# A helical minibinder against a bacterial hemerythrin

The surface covered on this hemerythrin from Gammaproteobacteria consisted of two helices and the loop joining them, with aromatic and aliphatic side chains lying among charged and polar ones. A 94-residue minibinder was modelled against it. All structures and rankings here came from computation, and no affinity was measured.

Target sequence: MPLITWSKDLSVGIESIDQQHKELISIINTLNDAMSLEDPRDIFRKSFTDLTQYTKKHFAYEEELFEKYGYQENIEHKRQHDELIVQLNELKDKFDHYQMDMTEQVMQFLKDWLTYHIQKSDKDYSQFLISCGAK

Starting binder: SLEEDNKMRKLTNMILDILGRGSEKSGLRKLKKSGKDDEEIKESLDEYAEDSKDTFNDFREAWFEEDLDGMEEELEEMRELFEDYEEILKEIKQ

Modelled complex:
Amino acid sequence: MPLITWSKDLSVGIESIDQQHKELISIINTLNDAMSLEDPRDIFRKSFTDLTQYTKKHFAYEEELFEKYGYQENIEHKRQHDELIVQLNELKDKFDHYQMDMTEQVMQFLKDWLTYHIQKSDKDYSQFLISCGAK
Amino acid sequence: SLEEDNKMRKLTNMILDILGRGSEKSGLRKLKKSGKDDEEIKESLDEYAEDSKDTFNDFREAWFEEDLDGMEEELEEMRELFEDYEEILKEIKQ
């Protein structure tokens, strides 16, 4: 059973953004699935790199939409993005330097990290961007 | 606030650091490598795993409530649990 199962509760109503959230979910699920492997470190390293790179790409995409359509809370949302990136980079750094094992609790944090941001903050922009025609 | 968000992030990183350094899986690997078949040590690792899971869930609850004091309390509890974990590792090496 995957750590994060997509559901309508996670949708922000914008297909391009929902697809990118699904990709982030897929990367986190790959990390979680690797925990059962005998020698998972190469997969962990690749997946953590994919997660950090895709997160930056995804947040930049949202921020470009905010600028394009003039989303009024763009500065606060970008601040939240910057904090999430810092937090993710700090975890990756600990993993890369053998200062952290991947545990069920670390995976639960990554799940909370993504899903809480989507449900609390990303849905704030959804009605505005939808009204502007964002797809 | 920005100051509160920074504090929440730092506390979260600290508890995750402890959880990443002390895992039942790692302890069981060390026990197997030592050649010991010690059921008491296995039980101690299982107890640590359950206690650390409960403490982290309490930390998460505080996090969802933005309760910085609660987060600090659970982090300190996790530090105490990690001291227990370190004692288990010493027993494995003996």

Each candidate carried substitutions in the binder and was compared with the parent, the best design up to that point.

## Helix 3 and the end of helix 1

The first candidate combined L19A and F64I, at residues that had rested against the target's Gln105 and Tyr116, respectively. It ranked about level with the parent, which was retained. Ala19 still reached Gln105, whereas Ile64 had no stable partner, suggesting that the Phe64 contact contributed little at this stage.

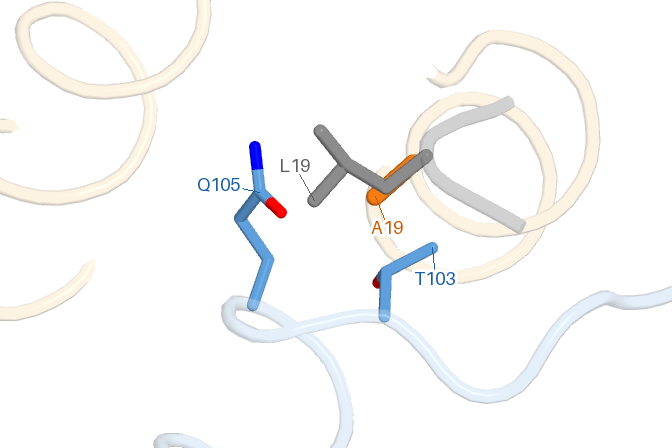
Binder substitution L19A near target Thr103 and Gln105, with the old side chain gray, the new one orange and target residues blue. Dashes in these pictures mark polar contacts in a single prediction; the description keeps to bonds found in a majority of the models.

D17E lengthened an acid paired with the target's Lys94, and F64P replaced the ring lying against Tyr116. Predicted affinity decreased sharply, and no reliable binding arrangement emerged. Proline, lacking a backbone NH, may have disrupted helix 3, although the longer acid could also have contributed.

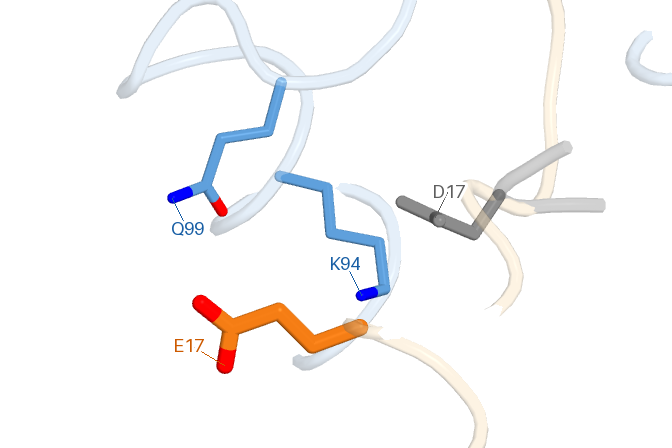
D17E near target Lys94 and Gln99, with the candidate laid onto the parent's pose.

Next came R29I and F64L, where the binder's Arg29 had only grazed target Asp101 and Phe64 had met Tyr116. The predicted effect was neutral, so the parent stayed. Ile29 made no lasting contact and Leu64 only brushed Tyr116. New contacts from binder Phe56 to Phe109 and Arg60 to Gln108 may have compensated.

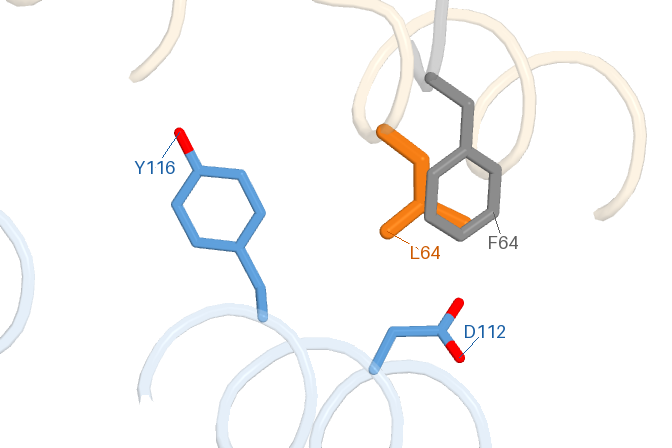
F64L beside target Asp112 and Tyr116.

G20T altered a glycine whose backbone had hydrogen-bonded to that of target Asp101, while D38S changed a loop residue with no steady partner. This candidate ranked far better and became the parent. Thr20 hydrogen-bonded to the target's Lys94 and lay against Met100, and binder Phe56 and Trp63 gained contact with Phe109. Threonine, offering both a hydroxyl and a methyl, probably suited this partly polar pocket, though D38S was not tested separately.

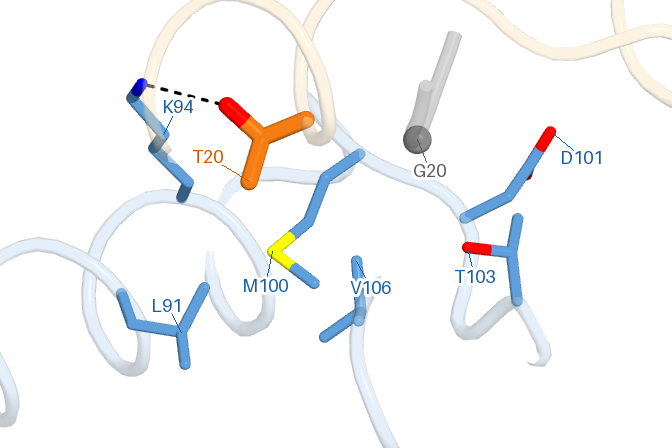
G20T among target Leu91, Lys94, Met100, Asp101, Thr103 and Val106.

## Around the target's Asp112, Asp101 and Arg79

S23H replaced a serine hydrogen-bonded to target Asp101, and R60K an arginine that had lain along Gln108 and formed a salt bridge with Asp112. The predicted effect was strongly negative. No dependable pose was found. Lysine kept the charge but perhaps could not replace the broad, hydrogen-bonding guanidinium group; histidine might also have crowded the loop.

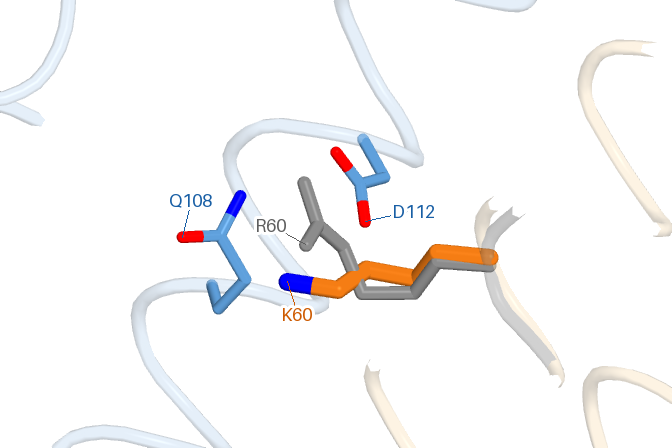
R60K near target Gln108 and Asp112, with the candidate laid onto the parent's pose.

L2P and R60P changed the leucine touching target Glu76 and the arginine paired with Asp112. The candidate ranked far worse. The binder shifted, leaving Pro2 without a steady contact and Pro60 against Phe109, Asp112 and Tyr116, while binder Asp17 lost its salt bridge to Lys94. Both the missing charge and a distorted helix were plausible causes.

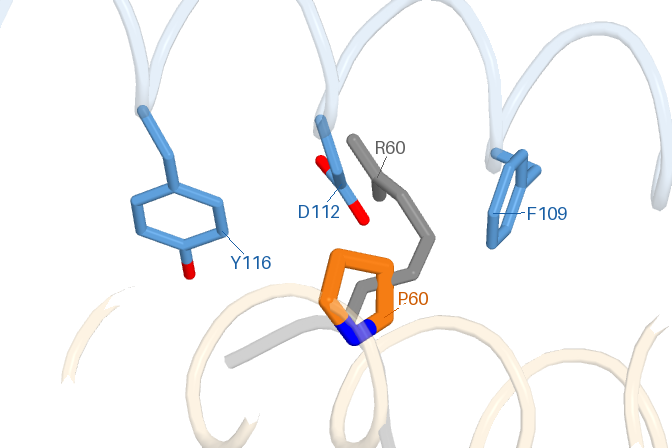
R60P near target Phe109, Asp112 and Tyr116, with the parent laid onto the new pose.

T20G removed the side chain that had met target Lys94 and Met100, and M78L altered a helix 4 residue with no regular target contact. Predicted affinity decreased greatly. Gly20 recovered its backbone bond to Asp101, but binder Arg29 lost its salt bridge there, and Phe56 left Gln108 and Phe109. Although M78L came with it, this reversal strengthened the case for threonine.

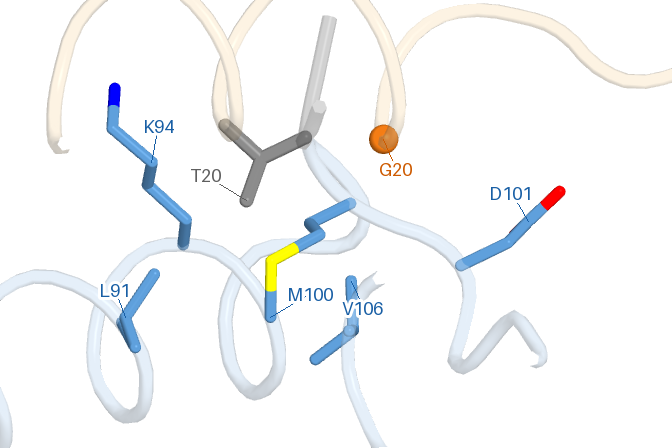
T20G among target Leu91, Lys94, Met100, Asp101 and Val106.

L2F and D5N changed two residues near the target's Glu76: Leu2 had touched it, and Asp5 had placed a like charge close by. The result ranked much worse. Phe2 settled against target Arg79, and Asn5 only skimmed Glu76, Gln80 and Tyr116. Removing an apparent repulsion had not sufficed, and the contacts offered no clear explanation.

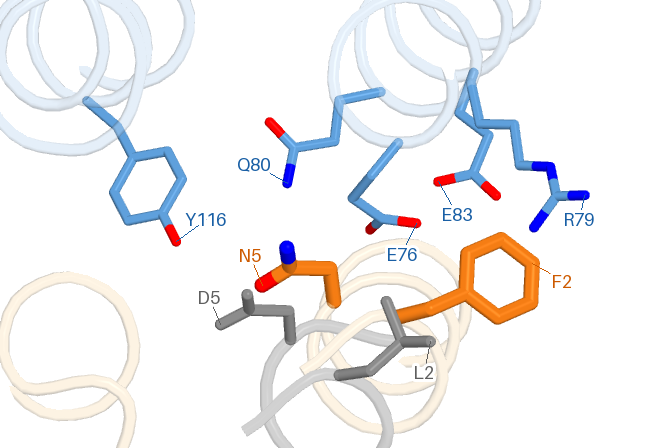
D5N and L2F near target Glu76, Arg79, Gln80, Glu83 and Tyr116.

R60I removed the partner of target Asp112, while E66W replaced a glutamate bonded to Tyr116 and Lys120. A large decrease in predicted affinity followed, with no credible pose. Exchanging two complementary charges for hydrophobic groups probably left these polar target residues poorly satisfied.

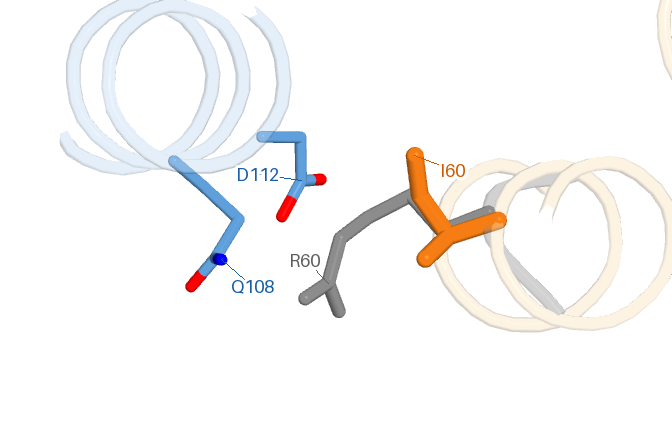
R60I near target Gln108 and Asp112, with the candidate laid onto the parent's pose.

## Helix 2 and the polar face of helix 1

L2M was paired with S26H. Leu2 had touched target Glu76, and Ser26 had shared a backbone hydrogen bond with Asp101. The predicted effect was heavily negative. In a shifted pose, Met2 and His26 only grazed target Arg79 and Asp101, respectively, and binder Thr20 lost its bond to Lys94. The bulkier histidine may have displaced this end of the binder.

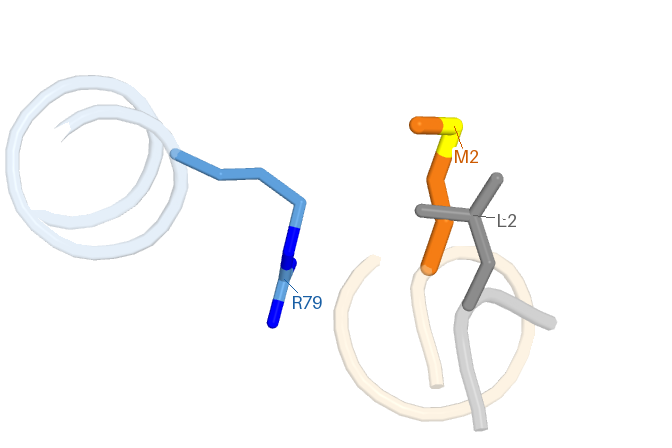
L2M beside target Arg79, with the parent laid onto the new pose.

T12V, D17V and R29E altered a threonine resting on target Phe109 and the residues forming salt bridges with Lys94 and Asp101. Together they ranked far worse. Val12 kept Phe109 and reached Gln87, but both salt bridges disappeared, as did the hydrogen bond from Thr20 to Lys94. The lost charge pairing probably outweighed any added nonpolar contact.

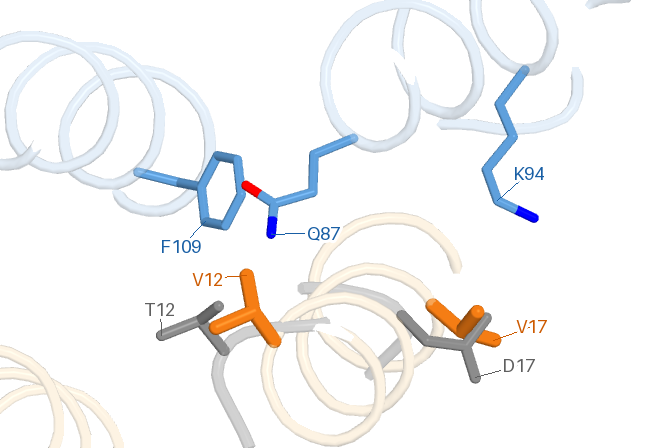
T12V and D17V near target Gln87, Lys94 and Phe109.

S26A changed the serine bonded to target Asp101, and K53E reversed a charge at the fringe of Gln105. Predicted affinity decreased steeply. Both new residues made only glancing contact, and binder Thr20, Phe56 and Trp63 each lost an interaction. Repulsion between Glu53 and the target's nearby Glu104 was one possible cause.

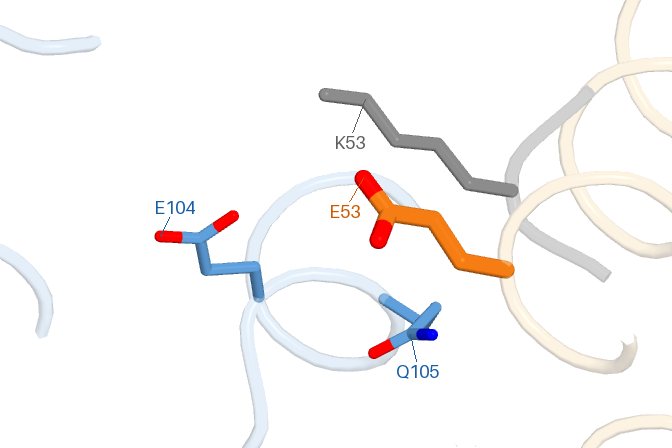
K53E beside target Glu104 and Gln105.

Another candidate carried N13D, S26G and R79K. Asn13 had hydrogen-bonded to target Gln87 and Ser26 to Asp101, while the binder's own Arg79 had no steady partner. It ranked better, and all three substitutions were carried forward. Asp13 kept the Gln87 bond and Gly26 scarcely met Asp101, so the Ser26 bond appeared dispensable. Binder Phe64 extended to Thr115 and Gln119, which may have helped, but no single substitution could be credited.

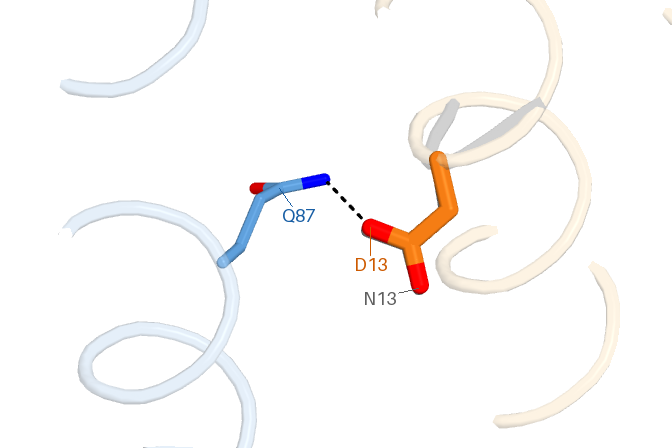
N13D beside target Gln87.

## The start of helix 1 and the face of helix 3

L2F and N6E changed two neighbors of the target's Arg79: Leu2 now lay against it, and Asn6 hydrogen-bonded to it. Predicted affinity increased, making this candidate the parent. Phe2 kept the contact, while Glu6 only brushed the arginine. An aromatic ring and a nearby negative charge could both suit a guanidinium group. However, L2F had ranked much worse alongside D5N, so any benefit seemed to depend on context.

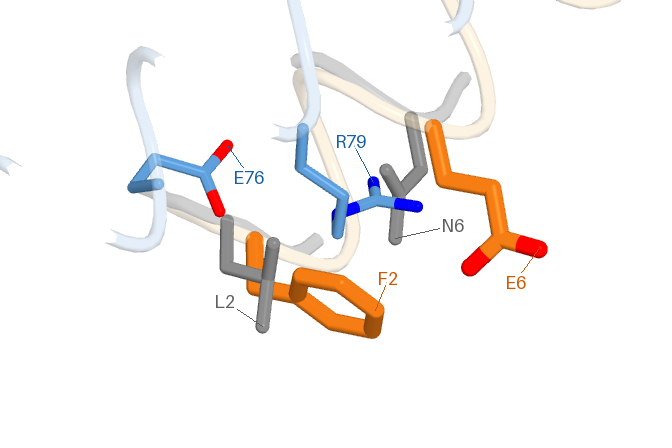
L2F and N6E near target Glu76 and Arg79.

R9K and R29A replaced arginines that had formed salt bridges with target Glu83 and Asp101. The predicted effect was strongly negative. Lys9 touched Glu83 without pairing with its charge, and Ala29 had no stable contact. Losing both bridges was the likely cause. Arg29 had been replaceable earlier, but it had then only grazed Asp101.

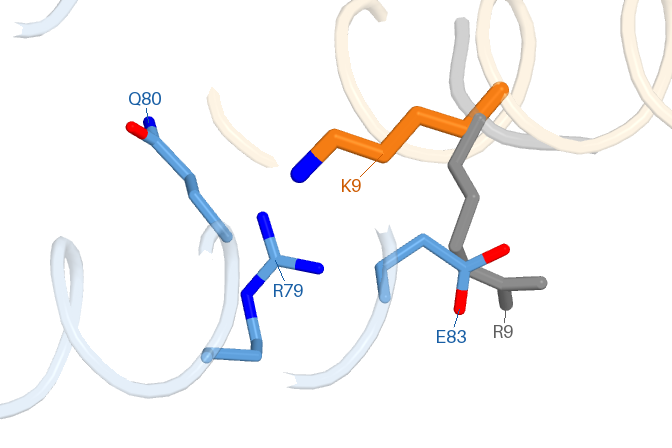
R9K near target Arg79, Gln80 and Glu83.

R29Q, K53D and F64L changed the partner of target Asp101, the lysine bordering Gln105, and a ring now spanning Asp112, Thr115, Tyr116 and Gln119. The candidate ranked far worse. Gln29 lost the salt bridge, Asp53 remained peripheral, and Leu64 kept only Asp112 and Tyr116. Leucine, tolerated earlier, may have been too small for this wider patch, though the two lost positive charges could equally have been responsible.

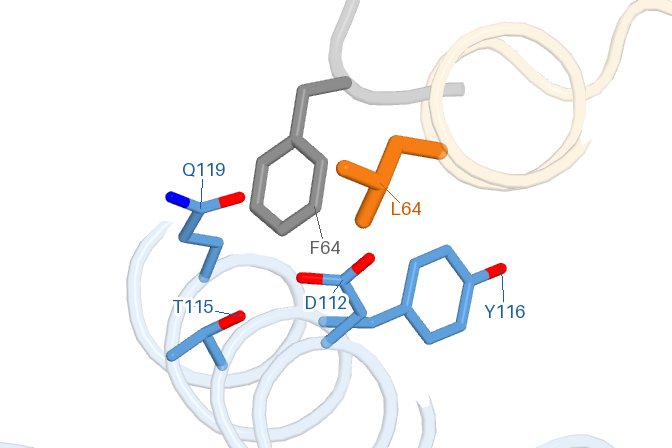
F64L near target Asp112, Thr115, Tyr116 and Gln119.

R60Y replaced the arginine paired with target Asp112, and W63E the tryptophan nestled among Phe109, Asp112, Trp113 and Tyr116. Predicted affinity decreased drastically, and the binder could not be placed with confidence. A carboxylate was probably ill suited to an aromatic patch bordered by an acid, especially without Arg60.

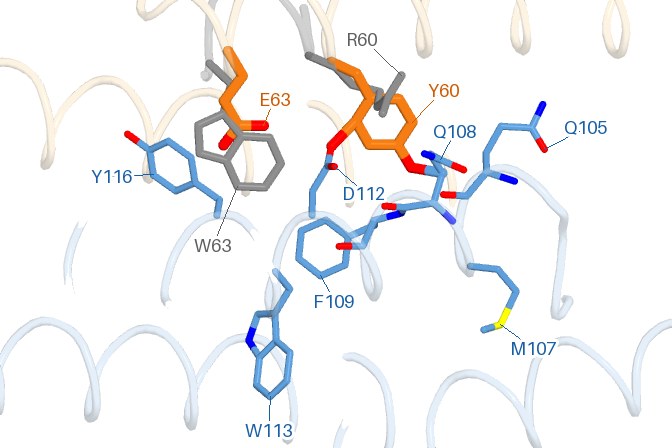
R60Y and W63E near target Gln105, Met107, Gln108, Phe109, Asp112, Trp113 and Tyr116.

## The assembled interface

The best design carried L2F, N6E, N13D, G20T, S26G, D38S and R79K. It ranked far better than the starting binder, and its interface was predicted with confidence.

Final binder: SFEEDEKMRKLTDMILDILTRGSEKGGLRKLKKSGKDSEEIKESLDEYAEDSKDTFNDFREAWFEEDLDGMEEELEEMKELFEDYEEILKEIKQ

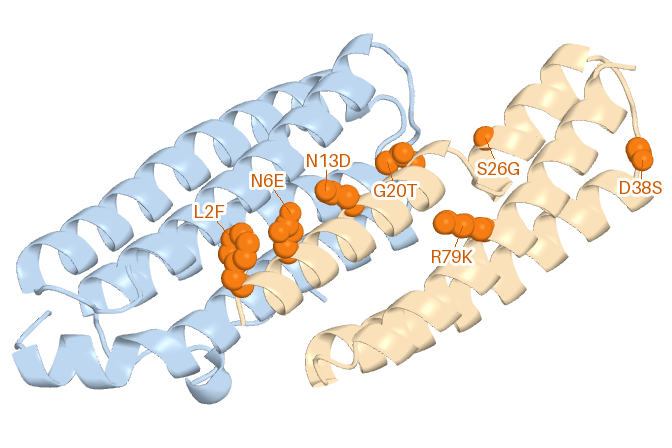
The final complex, with the target pale blue, the binder pale orange and side chains that differ from the start as orange spheres.

The predictions favored a hydrophobic center, with binder Ile15, Leu16, Leu19, Phe56 and Trp63 around the target's Phe109, and Trp63 and Phe64 against Tyr116. Some of these binder positions were never varied, so their support was structural only. At position 20, the small, partly polar threonine was preferred to glycine for reaching target Lys94 and Met100.

Around that center, the favored designs matched the target's charges: binder Arg9 with Glu83, Asp17 with Lys94, Arg29 with Asp101 and Arg60 with Asp112. Phe2 suited target Arg79 when accompanied by Asp5 and Glu6. Every candidate lacking Arg60 ranked far worse, even with lysine in its place. With the caution that substitutions always came in groups, the predictions argued against helical prolines, histidine at positions 23 and 26, acids at 53 and 63, and giving up the arginines that paired with the target's acids.